The target is an antitoxin Xre/MbcA/ParS-like toxin-binding domain-containing protein from a gammaproteobacterium, and the sequence shown may be one domain of it. The binder is a small helical protein, a minibinder. Structures and outcomes here are all computed, not measured: they are likely, but no experiment has verified them.

Target sequence: MLHTNNALINNRQSALTEAERKQQTQLIMQLFAHWRLNYKQQAIVLGLSANTETSIYLYKCGKRYLPEYRDIQDRIKHLLTIHKYLRRAYSSNKELAYRWIVTPNTDFNLCSPFDVIDQEGHMGLVKIRHYLEANQFT

Starting binder sequence: MKKFDEKVEELLKAFSSVLSPEIRKEFRAFFNYLSKSEKKKNSIKEKKLFFQLFVAEVIKKNGMKPDPKLVSSFNKLYSEFLAILKEEE

A model of the two together, with the target as the first chain:
């Protein structure tokens, strides 16, 4: 008797090649360096809970790739979307785009967007993305 | 007919309940910075980022607490200044 593997579910959950995982990890670590996040802050944004500085170090040096599970992959998609919106909003000055995430924001009572993510977790990240979406054409 | 500088001073006086004379002087200097011809060309988003850095510095420098009502008043003041700046153009 033959059993068909459920490739549809597996493809959806782990579609990245090794080269794509390496590129994703490099891109996210470069983004965090541009945003001037320290290792603890990077772990918070990614939702890491244990051995966080060790994991960040290994991602940065290329000895480990970002995990493939849904929560972190969804966070990565949000981060890349946020980066896209920021580069669009500050297209004439990419340094302003890179400084935004740690800059006090008067719409968040002088909390930075990073502080919102720290306080609200994954939903804070979604909130920041939606904030930029609402303002992308102003 | 009111001139730009007169409109800005009237605006600052209208917010004197949240602007001490020292803070009003700082806002005046910042608004003058934003009104210079090369700075007028900055986008609304760039100006907003500069304003947010300025507000954070004012609050830190003057030992203030970031109270939501205070920050909201500063946002309203800034929005009204942008309207004055747009009319000059």
């Amino acid at each position: 008797m033959l059993h068909t593997n459920n490739a549809l579910i597996n493809n959806r959950q782990s579609a990245l090649t090794e080269a794509e995982r390496k590129q994703q990890t490099q891109l996210i670590m470069q983004l965090f360096a541009h945003w001037r996040l320290n290792y603890k802050q990077q772990a918070i944004v990614l939702g890491l809970s244990a051995n966080t500085e060790t994991s960040i170090y290994l991602y940065k040096c290329g000895k480990r790739y970002l995990p493939e599970y849904r929560d972190i992959q969804d966070r990565i998609k949000h981060l890349l979307t946020i980066h896209k919106y920021l580069r669009r909003a500050y297209s004439s000055n990419k340094e302003l785009a890179y400084r935004w995430i740690v800059t006090p924001n008067t719409d968040f009572n002088l909390c930075s967007p990073f502080d919102v993510i720290d306080q609200e977790g994954h939903m804070g990240l979604v909130k920041i993305r939606h904030y930029l979406e609402a303002n992308q054409f102003t | 007919m009111k001139k730009f500088d007169e409109k800005v001073e009237e605006l600052l006086k209208a917010f004197s309940s949240v602007l001490s004379p020292e803070i009003r002087k700082e806002f005046r200097a910042f608004f003058n910075y934003l009104s210079k011809s090369e700075k007028k060309k900055n986008s609304i988003k760039e100006k907003k980022l500069f304003f947010q850095l300025f507000v954070a510095e004012v609050i830190k420098k003057n030992g203030m607490k970031p109270d939501p009502k205070l920050v909201s008043s500063f946002n309203k003041l800034y929005s009204e200044f942008l309207a004055i700046l747009k009319e000059e153009e």

The site on the target combines helix and loop. The helices offer Ala89, Leu96, Arg99, Trp100 and Tyr131. The loops offer Tyr90, Ser92 and Asn93, the stretch from Thr103 to Asp107, then Asn109, Leu110 and Phe137. It is a mixed surface, with greasy patches beside polar groups and exposed backbone.

The starting binder covers it mostly with helix 4, from Lys45 to Ile59. Glu46 hydrogen-bonds to the target's Ser92, Lys48 forms a salt bridge with Asp107, and Gln52 hydrogen-bonds to Thr106. The loop at Pro66 and helix 5, with Val71 and Asn75, close over Thr106 and Leu110.

In each design below, swaps are made to the best binder so far, called the parent. Try to guess each outcome before reading on.

## Design 1

What happens when aspartate 67 to serine, in a loop, is combined with asparagine 75 to glutamine, on helix 5?

Prediction: Binding is predicted to stay about the same, so the parent is kept. In the parent, Asn75 hydrogen-bonds to both the side chain and the backbone of the target's Thr106. Gln75 keeps the side-chain bond, loses the backbone one and adds a bond to Asp107. Residue 67 just grazes Asn109 either way, while Pro66 loses its packing on Leu110. The longer amide probably trades one polar contact for another.

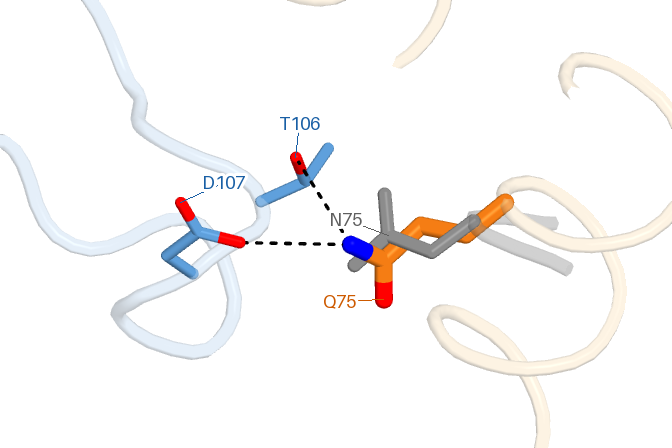
Close-up of asparagine 75 to glutamine, with the old side chain in gray, the new one in orange and the target's Thr106 and Asp107 in blue. Here and below, any dashes link polar atoms that lie close in one sampled model; the description keeps to bonds found in a majority of the models.

## Design 2

What do leucine 53 to methionine, on helix 4, and valine 71 to isoleucine, on helix 5, do together?

Prediction: The pair is predicted to strengthen binding, and it becomes the new parent. Leu53 packs on the target's Thr103, whereas Met53 packs on Arg99. Ile71 keeps Val71's contacts with Thr106 and Leu110 and adds Asn109. Asn75 gives up its hydrogen bond to the backbone of Thr106. The larger isoleucine probably covers more of the surface, but the swaps come together, so neither can claim the gain.

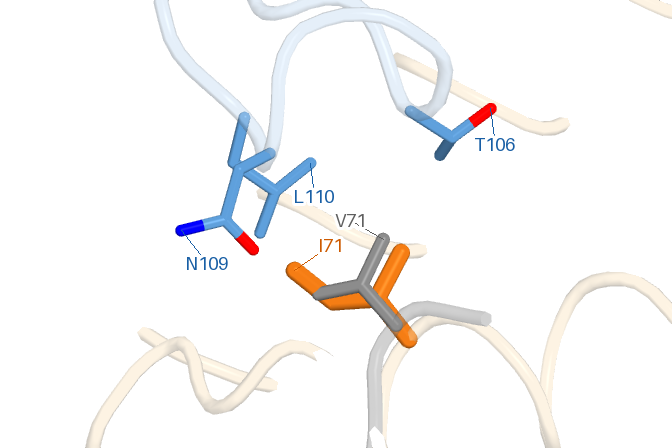
Close-up of valine 71 to isoleucine, with the target's Thr106, Asn109 and Leu110.

## Design 3

Lysine 45 to proline and phenylalanine 51 to asparagine both fall on helix 4. How does the parent take them?

Prediction: This design is predicted to weaken binding greatly, and the parent stays. Lys45 had packed on the target's Ala89 and Tyr90 and hydrogen-bonded to the backbone of Asn135 and Thr138. Phe51 had only brushed Thr106. With both swaps in place, the model cannot settle the binder on the site with confidence, so there are no new contacts to read, and nothing shows which swap does the harm.

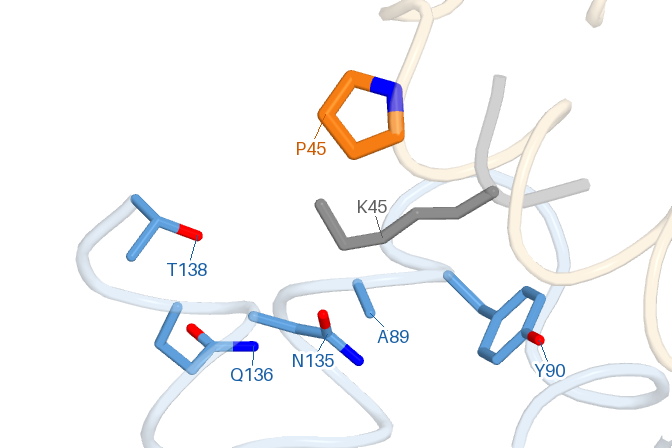
Close-up of lysine 45 to proline, with the target's Ala89, Tyr90, Asn135, Gln136 and Thr138.

## Design 4

On helix 4, phenylalanine 51 becomes tyrosine and methionine 53 becomes lysine. Does binding change?

Prediction: Yes, the two swaps are predicted to weaken binding, and they are dropped. Tyr51 has no lasting contact with the target. Lys53 packs on Thr103 instead of Arg99, perhaps because two positive charges repel each other. Elsewhere, Val55 loses Thr106 and Pro66 loses Leu110. The shares of the two swaps cannot be separated.

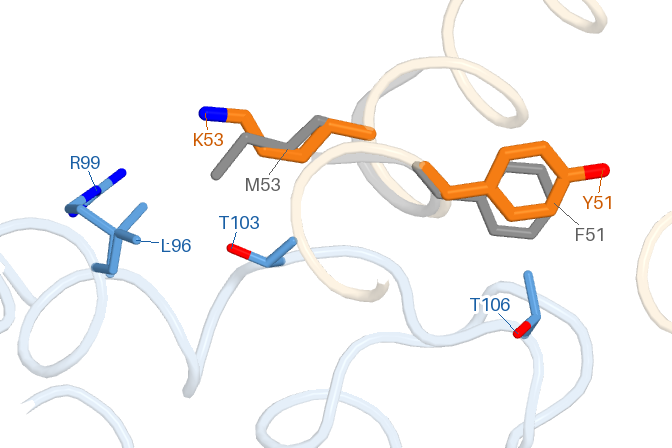
Close-up of methionine 53 to lysine and phenylalanine 51 to tyrosine, with the target's Leu96, Arg99, Thr103 and Thr106.

## Design 5

Valine 55 to threonine is a change of similar size on helix 4. What does it do?

Prediction: On its own, this swap is predicted to weaken binding, so the parent is unchanged. Thr55 still packs on the target's Thr106 and Leu110, just as Val55 does. Nearby, Gln52 exchanges its hydrogen bond to the backbone of Thr106 for one to Asn105. A likely reason is polarity, since threonine's hydroxyl suits greasy Leu110 less well than valine does.

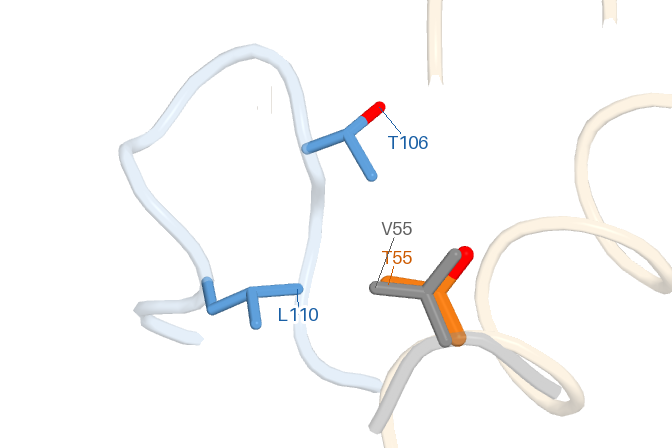
Close-up of valine 55 to threonine, with the target's Thr106 and Leu110.

## Design 6

Two longer side chains arrive together: alanine 56 to methionine on helix 4 and asparagine 75 to lysine on helix 5. What follows?

Prediction: No real change in binding is predicted, and the parent remains. Met56 packs on the target's Pro104, as Ala56 did. Lys75 loses the hydrogen bond to Thr106 but packs on that residue and forms a salt bridge with Asp107. Val55 loses its packing on Thr106. The new pairing of opposite charges may roughly offset what is lost.

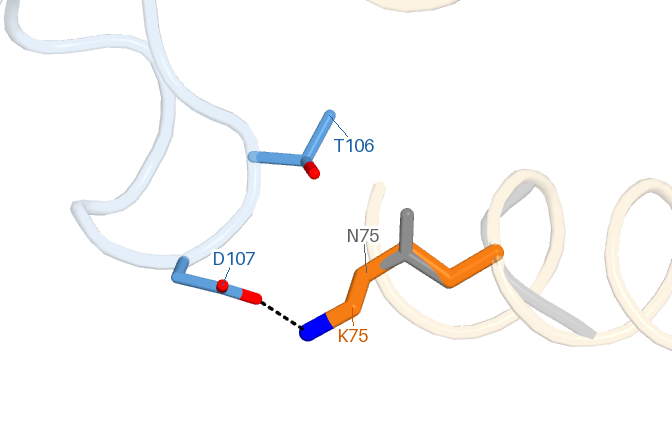
Close-up of asparagine 75 to lysine, with the target's Thr106 and Asp107.

## Design 7

Helix 4 takes two aromatic residues, through glutamine 52 to phenylalanine and isoleucine 59 to tryptophan. Is that a help or a hindrance?

Prediction: A hindrance, since the pair is predicted to weaken binding and is not kept. Gln52 packs on the target's Asn105 and Thr106 and hydrogen-bonds to both the backbone and the side chain of Thr106. Phe52 packs on Pro104, Thr106 and Leu110 but makes no hydrogen bond, as expected of a nonpolar side chain. Trp59 moves from Leu110 to Pro104. Lys48 also gives up its salt bridge with Asp107 and contacts Thr106 instead. The blame may be shared.

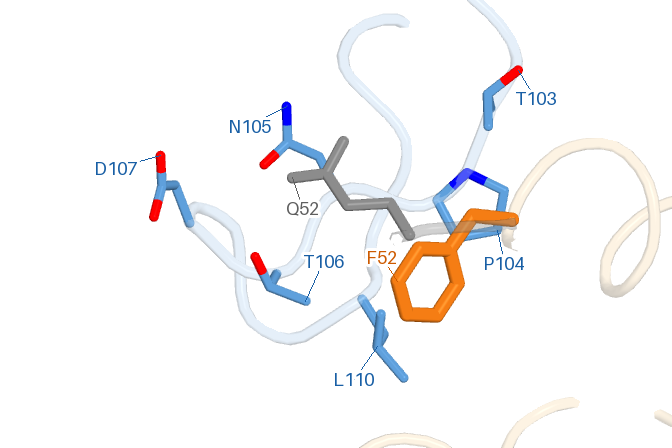
Close-up of glutamine 52 to phenylalanine, with the target's Thr103, Pro104, Asn105, Thr106, Asp107 and Leu110.

## Design 8

What if the loop's proline 66 to lysine is the only swap?

Prediction: This single swap is predicted to strengthen binding, and the design becomes the parent. Pro66 packs on the target's Leu110 and hydrogen-bonds to Asn109 through its own backbone. Lys66 keeps the packing but not that bond. Meanwhile Asn75 recovers its hydrogen bond to the backbone of Thr106. That recovery may contribute, though the contacts explain the gain only in part.

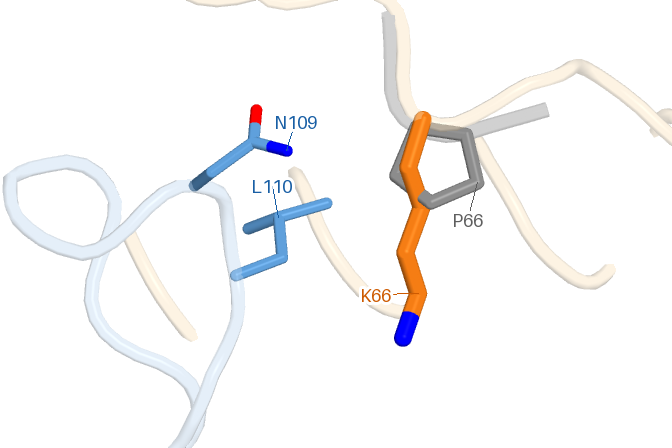
Close-up of proline 66 to lysine, with the target's Asn109 and Leu110.

## Design 9

Glutamine 52 to alanine trims helix 4, and proline 68 to serine alters the start of helix 5. What is the combined effect?

Prediction: Together they are predicted to weaken binding by a wide margin, so the parent holds. Ala52 still packs on the target's Asn105 but loses every contact with Thr106, most likely because its side chain is too short and has no polar group. Ser68 drops even the faint touch Pro68 had on Asn109. Val55 and Ile71 also lose Thr106, and Ile59 loses Leu110, while Leu49 gains Trp100. The two swaps are not tested apart.

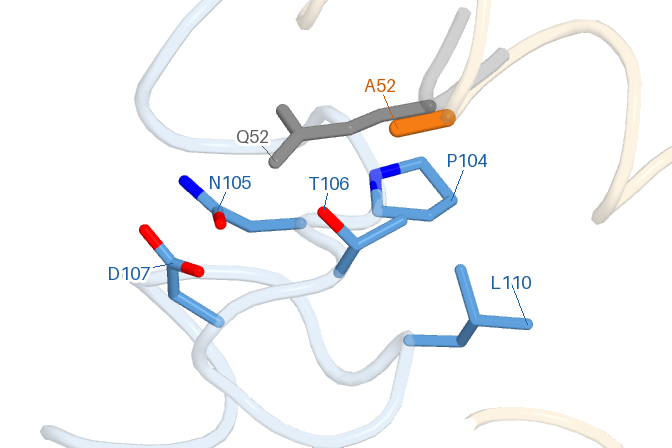
Close-up of glutamine 52 to alanine, with the target's Pro104, Asn105, Thr106, Asp107 and Leu110.

## Design 10

How does the interface respond to isoleucine 71 to proline, on helix 5?

Prediction: It is predicted to weaken binding, and the parent is retained. Pro71 still packs on the target's Asn109 and Leu110 but no longer on Thr106, perhaps because proline can unsettle the helix that carries it. Gln52 and Val55 lose their packing on Thr106 too, and Met53 loses Thr103. New packing of Leu49 on Trp100 and of Phe74 on Leu110 does not make up for this.

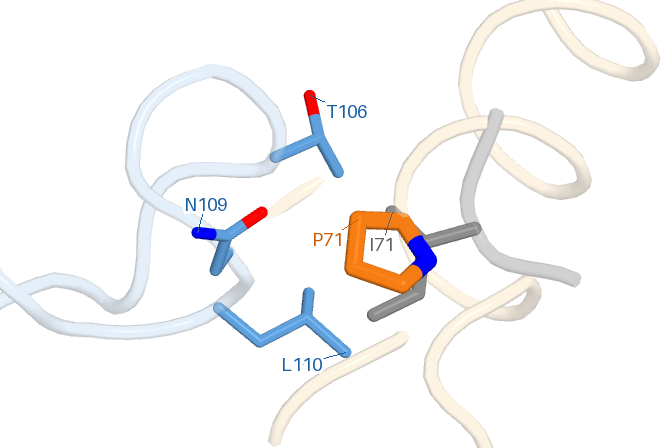
Close-up of isoleucine 71 to proline, with the target's Thr106, Asn109 and Leu110.

## Design 11

Glutamate 46 to asparagine, on helix 4, is joined by aspartate 67 to tryptophan, in the loop. Where does that leave the binder?

Prediction: Binding is predicted to become much weaker, and neither swap is carried forward. Glu46 packs on the target's Tyr90 and Leu96 and hydrogen-bonds to Ser92. Asn46 packs only on Ala89, and Trp67 finds no stable contact. The whole binder shifts: Lys45 loses Ala89, Tyr90 and the backbone of Asn135, while Met53 moves onto Tyr90 and Leu96. Asparagine is shorter and uncharged, which may be why it cannot stand in for glutamate, but Trp67 could also play a part.

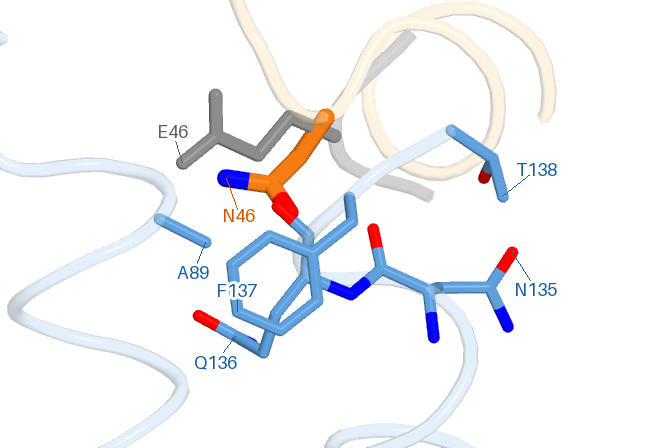
Close-up of glutamate 46 to asparagine, with the old binder laid onto the new pose and the target's Ala89, Asn135, Gln136, Phe137 and Thr138.

## Design 12

Now glutamate 46 to tryptophan is tried alone. Can a large aromatic serve here?

Prediction: It seems not, as the swap is predicted to weaken binding severely and the parent stands. Trp46 keeps the packing on the target's Leu96 but loses Tyr90 and the hydrogen bond to Ser92. Lys45 loses its bond to the backbone of Thr138, and Gln52 its bond to the side chain of Thr106. Bulky and uncharged, tryptophan is probably a poor stand-in for glutamate.

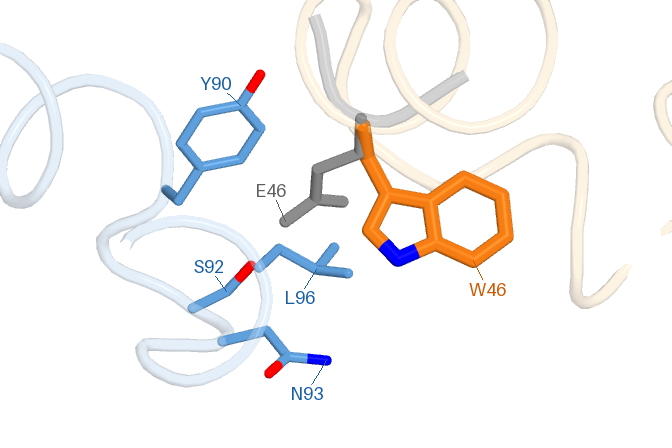
Close-up of glutamate 46 to tryptophan, with the target's Tyr90, Ser92, Asn93 and Leu96.

## Design 13

What comes of phenylalanine 50 to glutamate, on helix 4, with isoleucine 71 to methionine, on helix 5?

Prediction: A large loss of binding is predicted, and the parent is left as it was. Phe50 packs on the target's Leu96, while Glu50 has no stable contact, perhaps because a charged group gains little beside a greasy leucine. Met71 holds Asn109 and Leu110 but loses Thr106, and Asn75 loses its hydrogen bond to the backbone of Thr106. Either swap, or both, could be responsible.

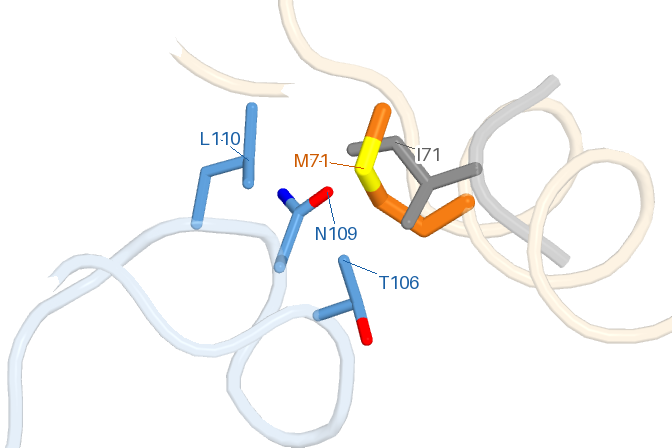
Close-up of isoleucine 71 to methionine, with the target's Thr106, Asn109 and Leu110.

## Design 14

Helix 4 receives phenylalanine 51 to tryptophan and methionine 53 to tyrosine. Do these larger aromatics suit it?

Prediction: The model says no: binding is predicted to weaken sharply, and the parent remains. Trp51 only grazes the target's Thr106, as Phe51 did. Tyr53 packs on Thr103 and hydrogen-bonds to it but loses Arg99, perhaps because its rigid ring adapts less readily than methionine's flexible chain. Gln52 gains a hydrogen bond to the backbone of Pro104, and Phe50 loses Leu96. The two effects remain entangled.

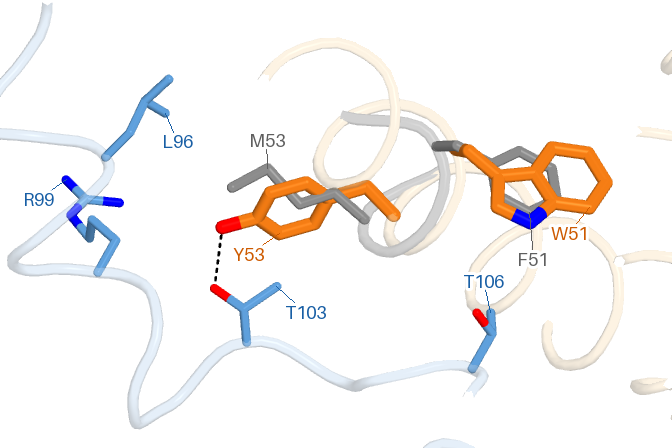
Close-up of methionine 53 to tyrosine and phenylalanine 51 to tryptophan, with the target's Leu96, Arg99, Thr103 and Thr106.

## Design 15

Aspartate 5 to phenylalanine lies on helix 1, away from the target, and lysine 45 to proline lies on helix 4. What do they do as a pair?

Prediction: They are predicted to strengthen binding, and the design becomes the new parent. Residue 5 has no stable contact with the target before or after. Lys45 packs on Ala89, Tyr90 and Gln136 and hydrogen-bonds to the backbone of Asn135 and Thr138. Pro45 gives up those bonds, packs on Ala89, Tyr90 and Phe137, and hydrogen-bonds to Tyr90 through its own backbone. Nonpolar proline probably suits the aromatic rings. Still, Phe5's share is unknown, and the same proline fared badly alongside Asn51 in an earlier parent.

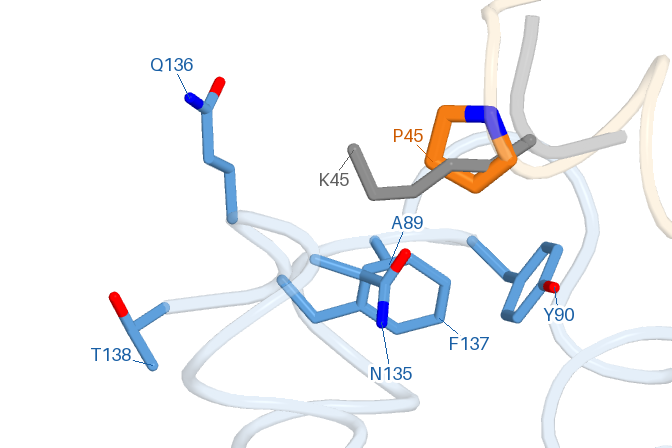
Close-up of lysine 45 to proline, with the target's Ala89, Tyr90, Asn135, Gln136, Phe137 and Thr138.

## Design 16

Proline 45 to valine, on helix 4, comes with isoleucine 71 to asparagine, on helix 5. How do they fare?

Prediction: The combination is predicted to weaken binding strongly, so the parent keeps its place. Val45 packs on the target's Tyr90 alone, losing Ala89, Phe137 and the backbone hydrogen bond. Asn71 keeps all of Ile71's packing and even adds a hydrogen bond to the backbone of Thr106, yet polar asparagine is probably a poorer partner for Leu110. Gln52 and Met53 also rearrange, and the loss cannot be pinned on one swap.

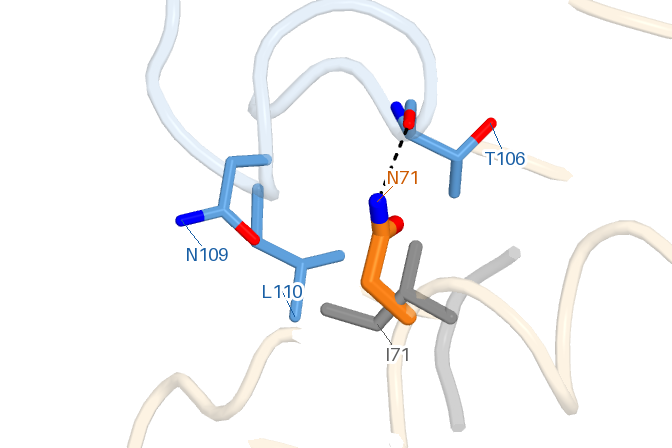
Close-up of isoleucine 71 to asparagine, with the target's Thr106, Asn109 and Leu110.

## Design 17

What if glutamine 52 to lysine and alanine 56 to glutamine are made together on helix 4?

Prediction: Binding is predicted to be far weaker, and the parent is unchanged. Gln52 had packed on the target's Asn105 and Thr106 and hydrogen-bonded to Thr106, and Ala56 had packed on Pro104. The model now has no trustworthy placement for the binder, so the contacts cannot say which swap matters more.

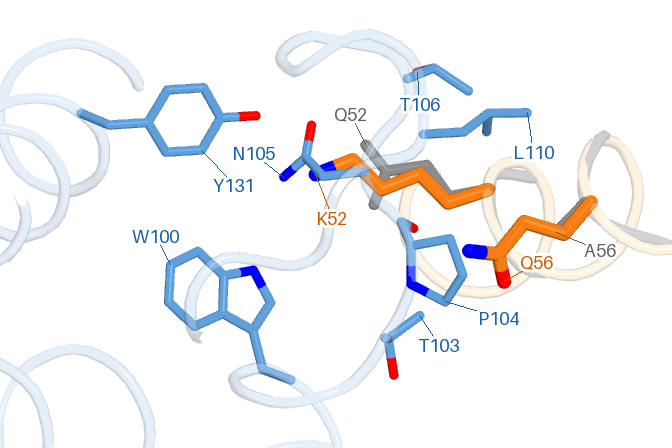
Close-up of glutamine 52 to lysine and alanine 56 to glutamine, with the variant laid onto the earlier design's pose and the target's Trp100, Thr103, Pro104, Asn105, Thr106, Leu110 and Tyr131.

## Design 18

Phenylalanine 51 to lysine and glutamine 52 to arginine put two positive charges side by side on helix 4. What is the result?

Prediction: The pair is predicted to weaken binding by a large margin, and both swaps are discarded. Phe51 barely met the target's Thr106, but Gln52 held Asn105 and Thr106. Once again the binder has no reliable placement. The added charge may be poorly tolerated here, though no contacts remain to test that idea.

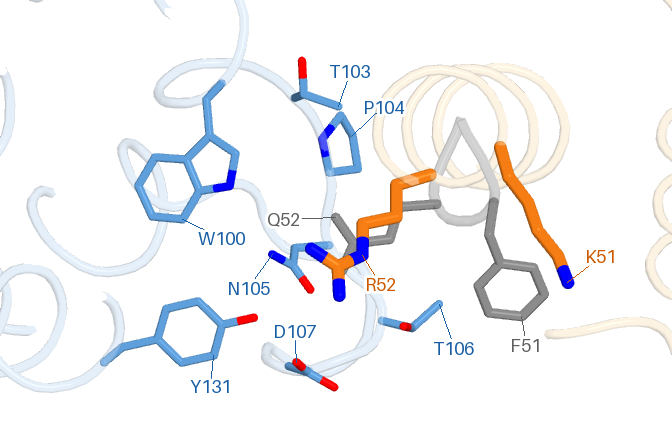
Close-up of glutamine 52 to arginine and phenylalanine 51 to lysine, with the target's Trp100, Thr103, Pro104, Asn105, Thr106, Asp107 and Tyr131.

## Design 19

Can glutamate 46 to leucine, a greasy side chain on helix 4, hold the same spot by itself?

Prediction: This swap alone is predicted to weaken binding heavily, and the parent stays. Leu46 packs on the target's Tyr90 but loses Leu96 and the hydrogen bond to Ser92, which a nonpolar side chain cannot make. Phe50 also loses Leu96, and Met53 loses both Arg99 and Thr103.

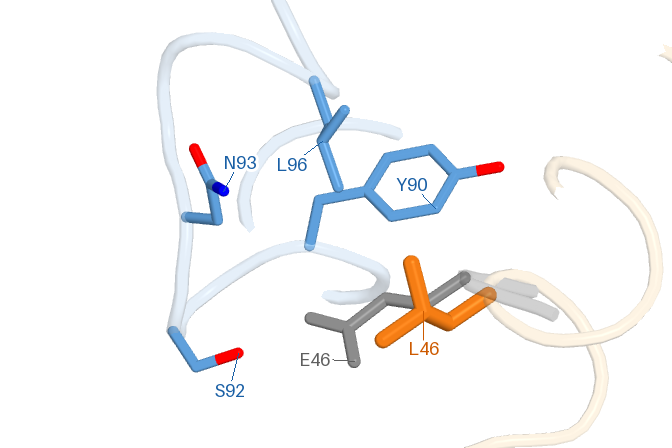
Close-up of glutamate 46 to leucine, with the target's Tyr90, Ser92, Asn93 and Leu96.

## The best design

The best design is the parent set by design 15. It carries Phe5, Pro45, Met53, Lys66 and Ile71, and its predicted binding is far stronger than that of the starting binder.

Final binder sequence: MKKFFEKVEELLKAFSSVLSPEIRKEFRAFFNYLSKSEKKKNSIPEKKLFFQMFVAEVIKKNGMKKDPKLISSFNKLYSEFLAILKEEE

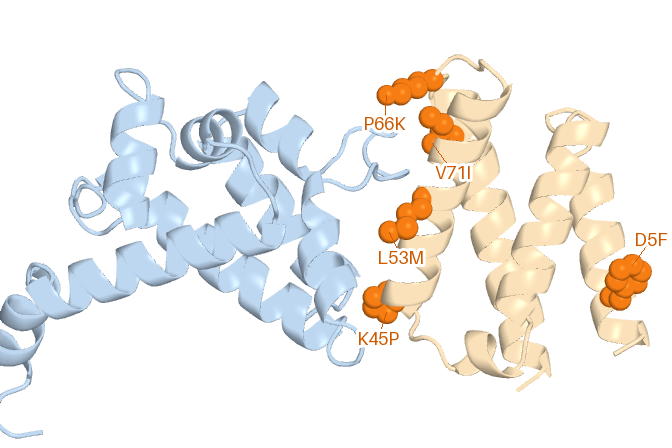
The whole final complex, with the target in pale blue, the binder in pale orange and the side chains that differ from the start as orange spheres.

## What this target wants from a binder

The predictions favor a helix 4 that mixes greasy and polar side chains. The clearest lesson is at 46: keep glutamate, which meets the target's Tyr90, Leu96 and Ser92. Tryptophan and leucine each fare much worse there alone, and asparagine does so in a pair.

At 52, glutamine is favored for its hydrogen bonds to Thr106. Phenylalanine, alanine, lysine and arginine all do worse, though always with a second swap. At 55, valine is preferred to threonine against Thr106 and Leu110.

Position 71 favors isoleucine over Thr106, Asn109 and Leu110. Proline is worse alone, and methionine and asparagine are worse in pairs. Position 53 appears to favor flexible, uncharged methionine near Arg99 and Thr103, and position 50 a greasy phenylalanine on Leu96, but the evidence at both comes from paired swaps. Phe51 also seems best left alone, for reasons its slight contacts do not explain.

Lysine at 66 is favored over proline. Proline at 45 looks useful beside Tyr90 and Phe137, with the caution that it helped only in company with Phe5. Position 75 seems more forgiving: glutamine and lysine, each in a pair, leave binding about level. Lys48, never swapped, is worth keeping for its salt bridge with Asp107.

What to avoid, then, is losing the polar partners of Ser92 and Thr106, putting a charge at 50 beside Leu96, or adding polarity at 55 and probably 71. Lys66 shows that a charged residue can still be welcome at the edge of Leu110.